# A minibinder against a RimI-like acetylase from Marinicella

Target, a ribosomal protein S18 acetylase RimI-like enzyme: MNKMKLNDAIPMQLMPCTHQDLIGVFRWFNSEKAVFYWAGPGITYPLQIKRFKTDSKFEKSHSYVLKQGRQLLAFGQIYNRLDHCHLGRLVVSPSFRGQGVGRHLVAALLDEGQRQLGLSDGSLFVLRDNKVAMNLYQKMGFVQAEYPETIPLENCLYLRRTEKPD

Starting minibinder, 77 residues: GIEDMDREEKLERLKELLRIIDFLNDAPSVGLGSKYMDSEAGDKVYREIYRLYREAKAEVAELIKDDEEFREIAERY

Folding the sequences together gives this model.
């Protein structure tokens, strides 16, 4: 698959995910396994808009796309978990990987959580062995935190990031 | 087993399972690191999460099949 290059002259903007955006996001996935890693075991492959919206509770979600002009770069969700802006279902377009898009997505979602949810601190789950994601999150100031319930998956970590606006 | 629990024990088990399902649906995303998906470690995690999810969903289905209040609780979750 050929990679596309970011256009440095056009700003990246986080926008609420529309129906049309979601159609575009679906094109990034060509297997049940890819969908699973993006959206979890409750989401069925092949992706269909109506079924996905029901199964993911999309209409009640805070779902966003990161765009450069009309170009879809990434998708992610935020919600309140333990009074933190929790990030979930993060994915970068296969065409734009390796260009810092993931960092921009995470930063934009955290900022949106402050604006939309009133939550200054962020959180997420990550698999210990996912070294690319772990490295990104560590560089962005995420650190391992205790989760108040049993995590049934030994290699899953709960990470938190505290925003300090002094 | 389920047949050995009273109703209060069943309710507590249902809540526990629903928390597990909620966690597994919010399982760690690897979309930021697509190479992990094709790795041996990723494949093992994929199978383990899916197994746990299926087992939890099946037990919830058993707990709610004859109890309307339990069904309503599960649907809200």
């Amino acid at each position: 698959m050929n990679k596309m290059k970011l256009n440095d002259a056009i700003p990246m903007q986080l926008m609420p995910c529309t129906h049309q955006d979601l159609i575009g996001v679906f094109r990034w996935f060509n297997s049940e396994k890819a969908v699973f890693y993006w959206a979890g075991p409750g989401i069925t492959y092949p992706l269909q808009i109506k079924r996905f919206k029901t199964d993911s509770k999309f209409e009640k979600s805070h779902s966003y796309v990161l765009k450069q002009g009309r170009q879809l770069l990434a998708f992610g969700q935020i919600y309140n978990r333990l009074d933190h802006c929790h990030l979930g279902r993060l994915v970068v377009s296969p065409s734009f990987r390796g260009q810092g898009v993931g960092r921009h997505l995470v930063a934009a979602l955290l900022d949106e959580g402050q604006r939309q949810l009133g939550l200054s601190d962020g959180s997420l789950f990550v698999l210990r062995d996912n070294k690319v994601a772990m490295n990104l999150y560590q560089k962005m100031g995420f650190v391992q935190a205790e989760y108040p319930e049993t995590i049934p998956l030994e290699n899953c970590l709960y990470l938190r990031r505290t925003e300090k606006p002094d | 087993g389920i047949e050995d629990m009273d109703r209060e024990e069943k309710l507590e088990r249902l809540k526990e399972l629903l928390r597990i399902i909620d966690f597994l649906n919010d399982a760690p995303s690897v979309g930021l690191g697509s190479k992990y998906m094709d790795s041996e470690a990723g494949d093992k995690v994929y199978r383990e999460i899916y197994r746990l999810y299926r087992e939890a969903k099946a037990e919830v289905a058993e707990l709610i099949k004859d109890d309307e209040e339990f069904r309503e609780i599960a649907e809200r979750y």

The binder met the target with two helices and the loop between them. Helix 1 lay against the target's strands around R81 and F125 and its loop at E149–L153. The binder's loop reached target Y37, L90 and L127–N130, while helix 2 covered target K33–G42 and L153.

Nothing was measured in a lab: the structures and the effect of each substitution were computed. Every variant was compared with the template, the best design up to that point. Below, target residues are labelled as such, and all others belong to the binder.

## The edges of the helices

E48Y replaced a helix 2 glutamate that rested against target L153. The substitution was predicted to be harmless, and the template stayed. Tyrosine touched the same leucine, while I49 lost target P41. The ring apparently offered little beyond what glutamate's carbon chain had provided.

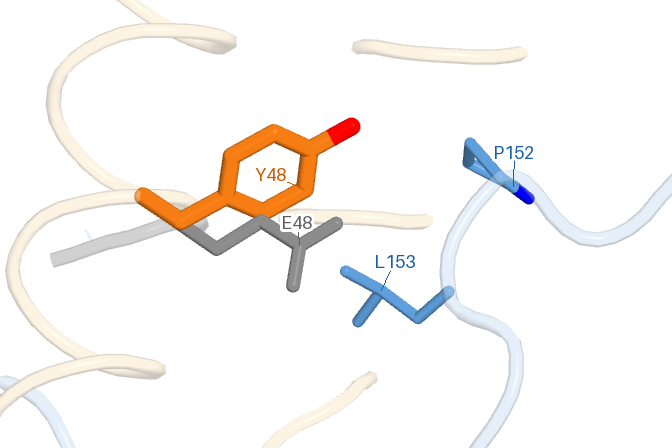
E48Y beside target P152 and L153, with the old side chain gray, the new one orange and target residues blue. Only one of the repeated predictions is pictured each time, with dashes for its possible hydrogen bonds; the text goes by what most predictions agree on, which may be fewer bonds.

L24K changed a helix 1 leucine that only grazed target G40, P41 and P152. The modelled interaction got weaker, so leucine remained. Lysine just reached target R89, and D26 lost its hydrogen bond to target H86. A positive charge near arginine may have been unfavorable.

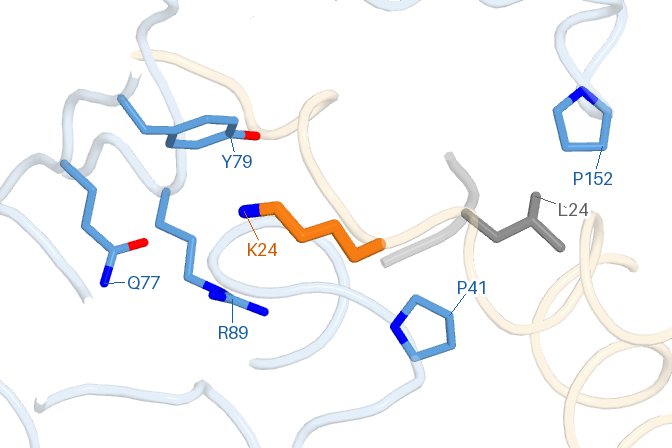
L24K with target P41, Q77, Y79, R89 and P152.

## The connecting loop and its flanks

In Y36H+G42F, the loop tyrosine had lain against target L127, D129 and N130, and the helix 2 glycine had made a backbone hydrogen bond to target Y37. The pair made no appreciable predicted difference and was left behind. Histidine merely brushed target V132, but phenylalanine kept the backbone bond and covered target Y37, L127, D129 and N130. One ring may have stood in for the other.

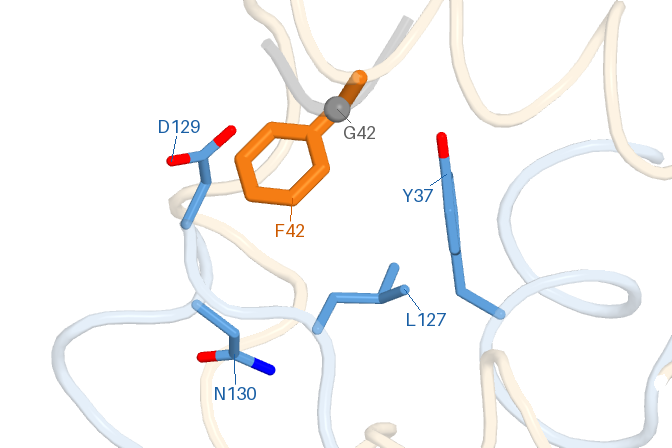
G42F with target Y37, L127, D129 and N130.

M37I+Y50E altered a loop methionine touching target A34 and Y37, with a backbone bond to target K33, and a helix 2 tyrosine against target F36 and P41. The combination was expected neither to help nor to hurt, and was not kept. Isoleucine retained the bond and contacted target K33 and Y37, while glutamate touched only target F36. V30 also lost its backbone bond to target Y37, so these losses appeared tolerable.

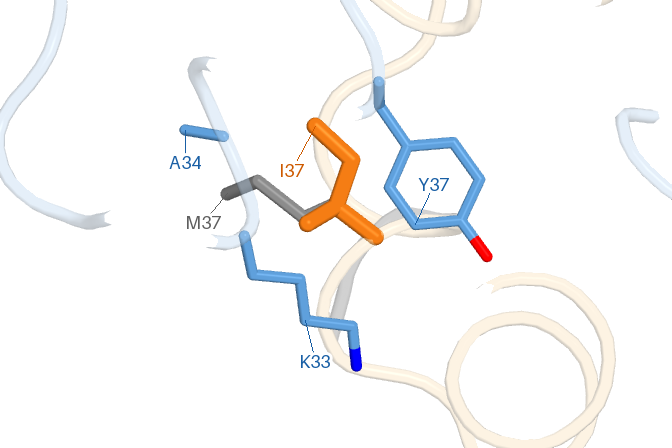
M37I with target K33, A34 and Y37.

L32I rearranged a loop side chain lying against target L90 and Y137. The modelled interaction held steady, as did the template. Isoleucine contacted target L90 and A133, with a backbone bond to target N130. This hydrophobic patch seemed to accept either shape.

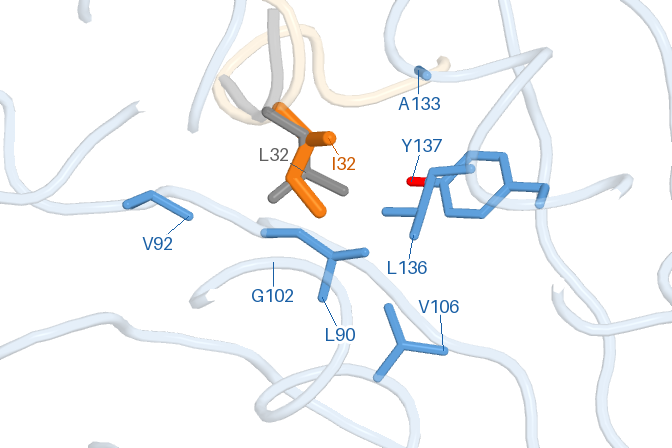
L32I among target L90, V92, G102, A133 and Y137.

## Helix 1 and the target's strands

D26F removed an aspartate that formed a salt bridge with target R81, hydrogen bonded to target Y79 and H86, and touched target F125. This was predicted to be harmless, though it was not adopted. Phenylalanine settled against target Y79 and R89, and S29 gained contact with target R89. The new packing may have offset the lost polar bonds.

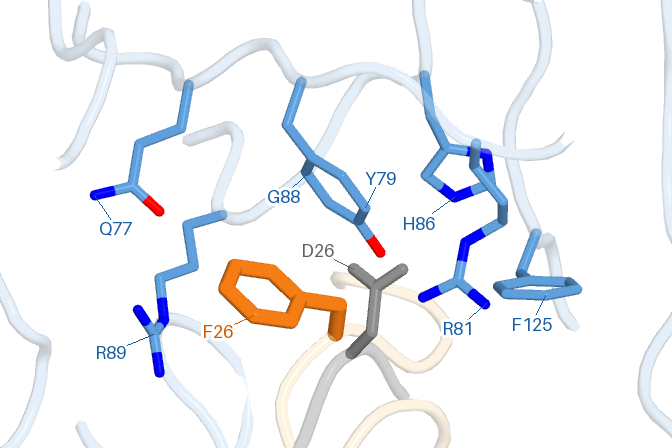
D26F with target Y79, R81, H86, R89 and F125.

F23V+Y77H changed a helix 1 phenylalanine contacting target F125, I151, P152, L153 and C156, and the terminal tyrosine, whose backbone bonded to target K57. The pair was predicted to be helpful and became the template. Histidine kept that bond, and valine touched target F125 and Y147. A27 gained target C156 and S29 bonded to the backbone of target R89, although D22 lost its salt bridge to target R81. A smaller side chain may have let the helix settle closer, but neither substitution was tested alone.

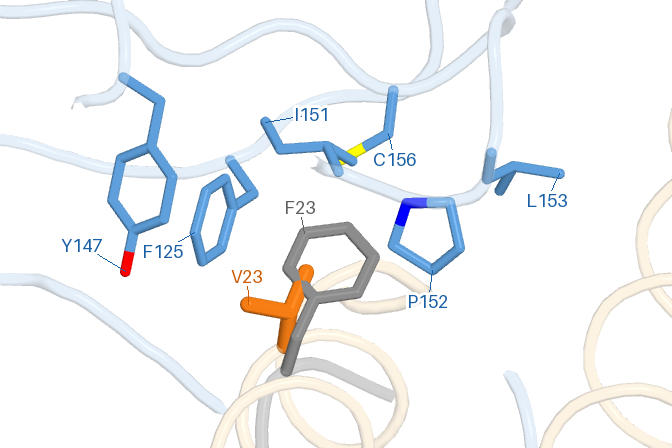
F23V with target F125, Y147, I151, P152, L153 and C156.

## Around target F36 and Y37

P28T+Y46F+L52M involved a loop proline against target F36 and Y37, a helix 2 tyrosine against those residues and target K33, and a leucine skimming target P152. Together they were expected to hurt and were dropped. Threonine added hydrogen bonds to the backbone of target F36 and G40, phenylalanine preserved the tyrosine's contacts, and methionine reached target P152 and L153. These contacts did not explain the decline, though losing proline's rigidity might.

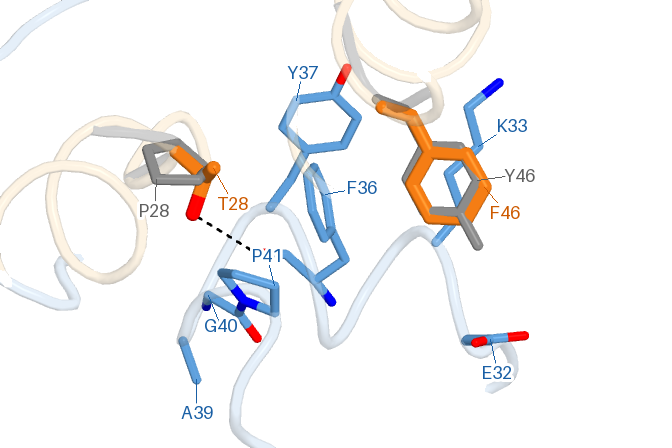
Y46F and P28T with target K33, F36, Y37 and G40.

Y36W+E48P replaced the tyrosine that now touched target Y37, L127, D129 and N130 and hydrogen bonded to target N155, along with the glutamate against target L153. The modelled interaction weakened, and the template stood. Tryptophan kept the packing but not the bond, and proline made no lasting contact. Since tyrosine had been tolerated at 48, proline's disruption of the helix backbone was a plausible cause, although tryptophan could have contributed.

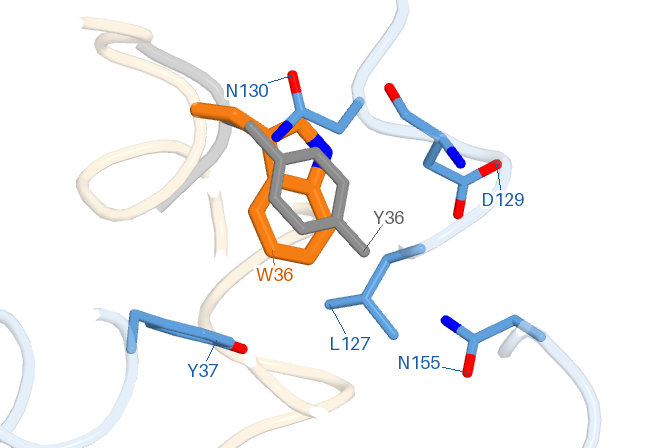
Y36W with target Y37, L127, D129, N130 and N155.

S29L exchanged a loop serine that hydrogen bonded to the backbone of target R89 and L90. Predicted to be harmful, it was discarded. Leucine lost both bonds and lay against target L127 instead, while A27 lost target C156. The position probably needed a small polar group to satisfy the target's backbone.

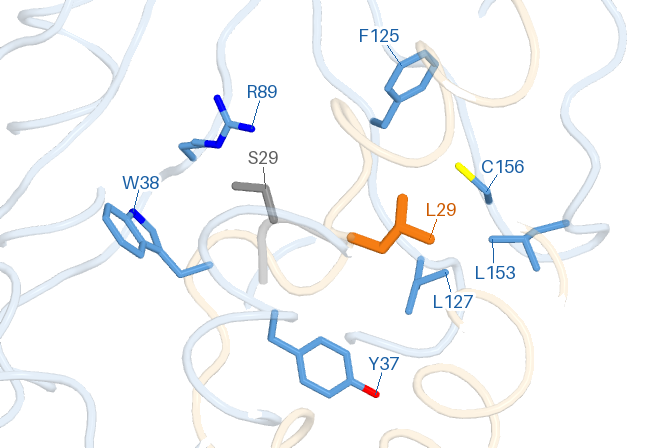
S29L with target Y37, W38, R89, F125 and L127.

P28I+V30Y changed the proline against target F36 and Y37, and a valine that touched target Y37, L127 and N130 and shared a backbone bond with target Y37. The pair was expected to hurt and went no further. Isoleucine added target L127, but tyrosine retained only packing against target Y37, and S29 lost its bond to target R89. Extra bulk may have displaced the loop.

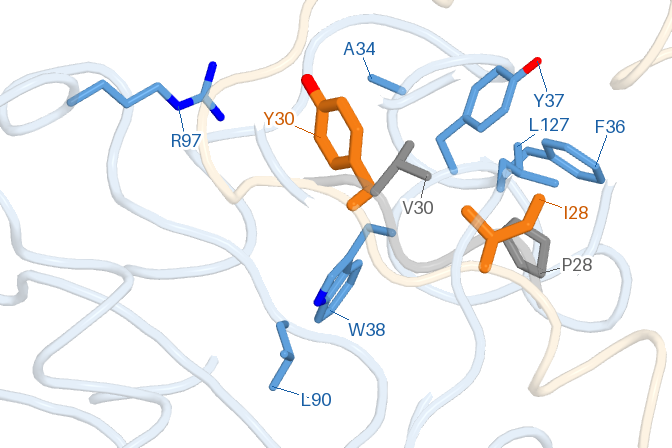
V30Y and P28I with target F36, Y37, W38, L90 and L127.

D26P+S29R+L52A removed the aspartate paired with target R81, the serine bonded to target R89 and L90, and the leucine near target P152. The modelled interaction became much weaker, and all three were rejected. Proline hardly reached target R81, and alanine had no consistent partner. Arginine turned to target Y37 and W38, while P28 lost target F36 and Y37. Because D26F had been tolerated, helix distortion and a displaced loop seemed likelier causes than the missing salt bridge alone.

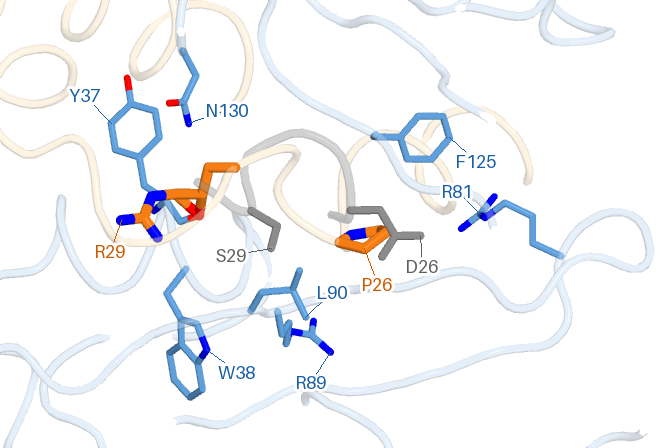
S29R and D26P with target Y37, W38, R81, R89 and L90.

P28V+Y36F+Y53R altered the same loop proline, the tyrosine bonded to target N155, and a helix 2 tyrosine against target P41 and G42. The set was predicted to be harmful, leaving the template unchanged. Valine and phenylalanine preserved the packing, but the bond to target N155 disappeared. Arginine touched only target P41, and N25 lost its bond to the backbone of target G42. Every replacement of P28 had fared poorly, suggesting that its rigidity mattered, but each came with other substitutions.

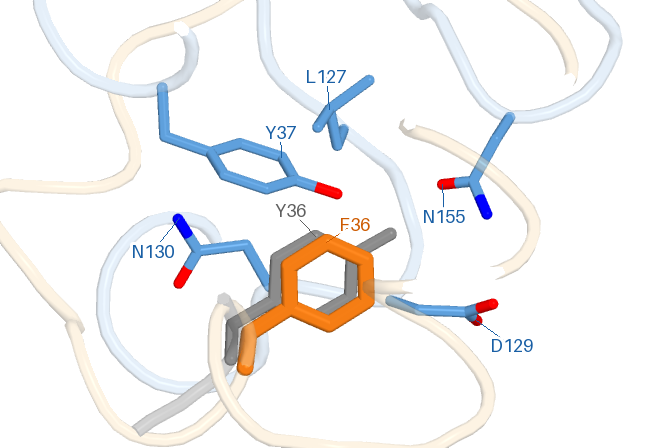
Y36F with target Y37, L127, D129, N130 and N155.

## Helix 2 and beyond

D67N neutralized an aspartate in a loop beyond helix 2 that had no persistent target contact. The modelled interaction got much stronger, and this variant became the template. Asparagine also stayed clear of the target, yet L32 gained backbone-to-backbone hydrogen bonds with target L90 and V92, plus packing against target V92. That firmer attachment may underlie the gain, but the contacts did not explain how a distant substitution produced it.

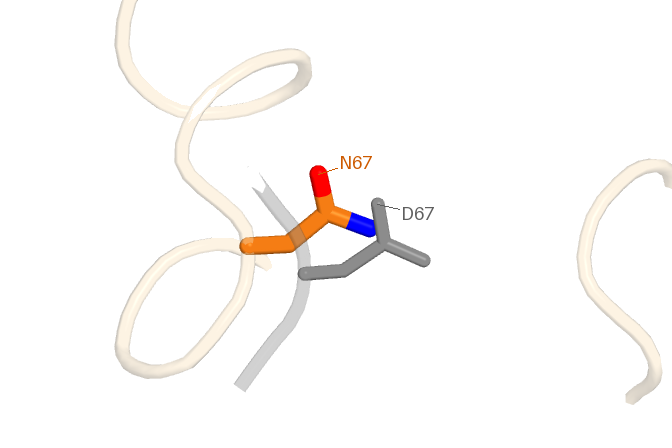
D67N, with no target residue close enough to be drawn.

D43P replaced a helix 2 aspartate that formed a salt bridge with target K33. It was expected to hurt greatly, so aspartate stayed. Proline only brushed target Y37, while V23 and L24 lost target P152 and D26 lost its bond to target H86. Both the missing charge and proline's backbone constraints may have shifted the binder.

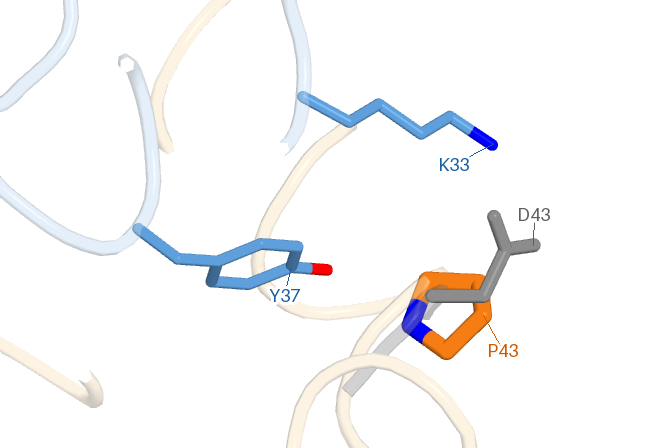
D43P with target K33 and Y37.

S29T+V45A+Y50K changed the serine bonded to the backbone of target R89 and L90, a valine against target L127, and the tyrosine now touching target P41. The combination was predicted to be helpful and became the template. Threonine preserved the bonds and added packing against target W38 and A39. Alanine had only glancing contacts, with I49 taking up target L127. Lysine formed a salt bridge with target E32 and lay against target F36. Threonine's extra methyl and lysine's complementary charge were both plausible contributors, but neither was isolated.

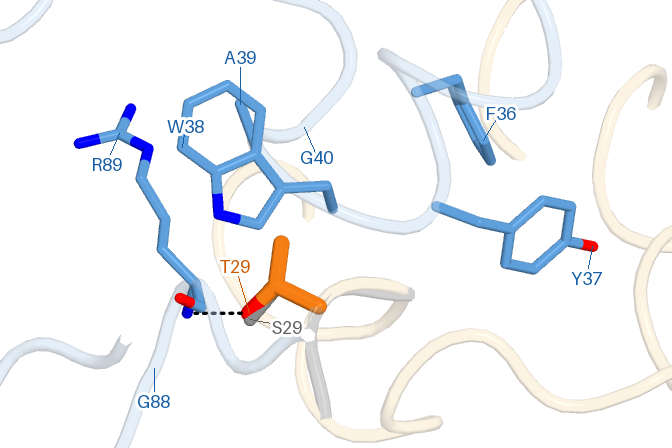
S29T with target Y37, W38, A39, G88 and R89.

E48S shortened the glutamate resting against target L153. The predicted effect was negligible, and glutamate was retained. Serine made no regular contact, while L24 picked up target L153. With both tyrosine and serine tolerated, this side chain seemed to contribute little.

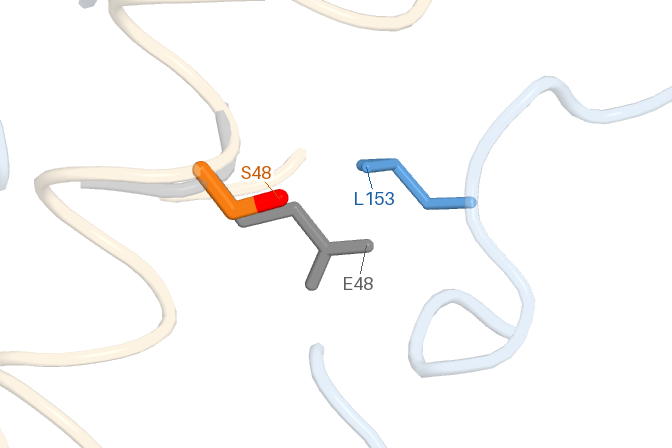
E48S beside target L153.

## The whole interface

The best design carried F23V+S29T+V45A+Y50K+D67N+Y77H. Its interface was confidently modelled, and its predicted interaction was much stronger than that of the starting binder.

Final minibinder: GIEDMDREEKLERLKELLRIIDVLNDAPTVGLGSKYMDSEAGDKAYREIKRLYREAKAEVAELIKDNEEFREIAERH

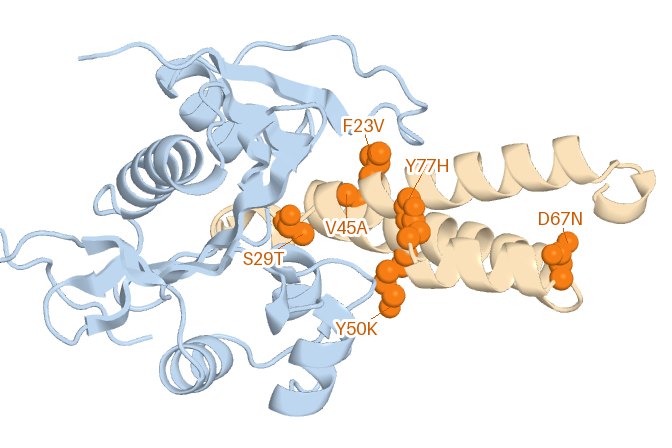
The final complex, with the target pale blue, the binder pale orange and side chains that differ from the start as orange spheres.

The predictions favor a binder whose loop hydrogen bonds to the target's backbone at R89–V92. Position 29 suits a small hydroxyl side chain, serine or threonine. Compact hydrophobic residues at 30 and 32 cover target L90 and its neighbors, and P28 appears worth keeping against target F36 and Y37.

Around that loop, the favored design has valine at 23 against target F125, leucine at 24 against target P152, and aromatic rings at 36, 46 and 53. Complementary charges pair D43 with target K33 and K50 with target E32, while D26 meets target R81 but proved replaceable by phenylalanine. Position 48 accepts large or small side chains, and asparagine is strongly favored over aspartate at the distant position 67.

The predictions argue against large side chains at 29, lysine at 24 and proline at 43. Less certainly, since these came only in combinations, they also disfavor tyrosine at 30 and proline at the helical positions 26 and 48.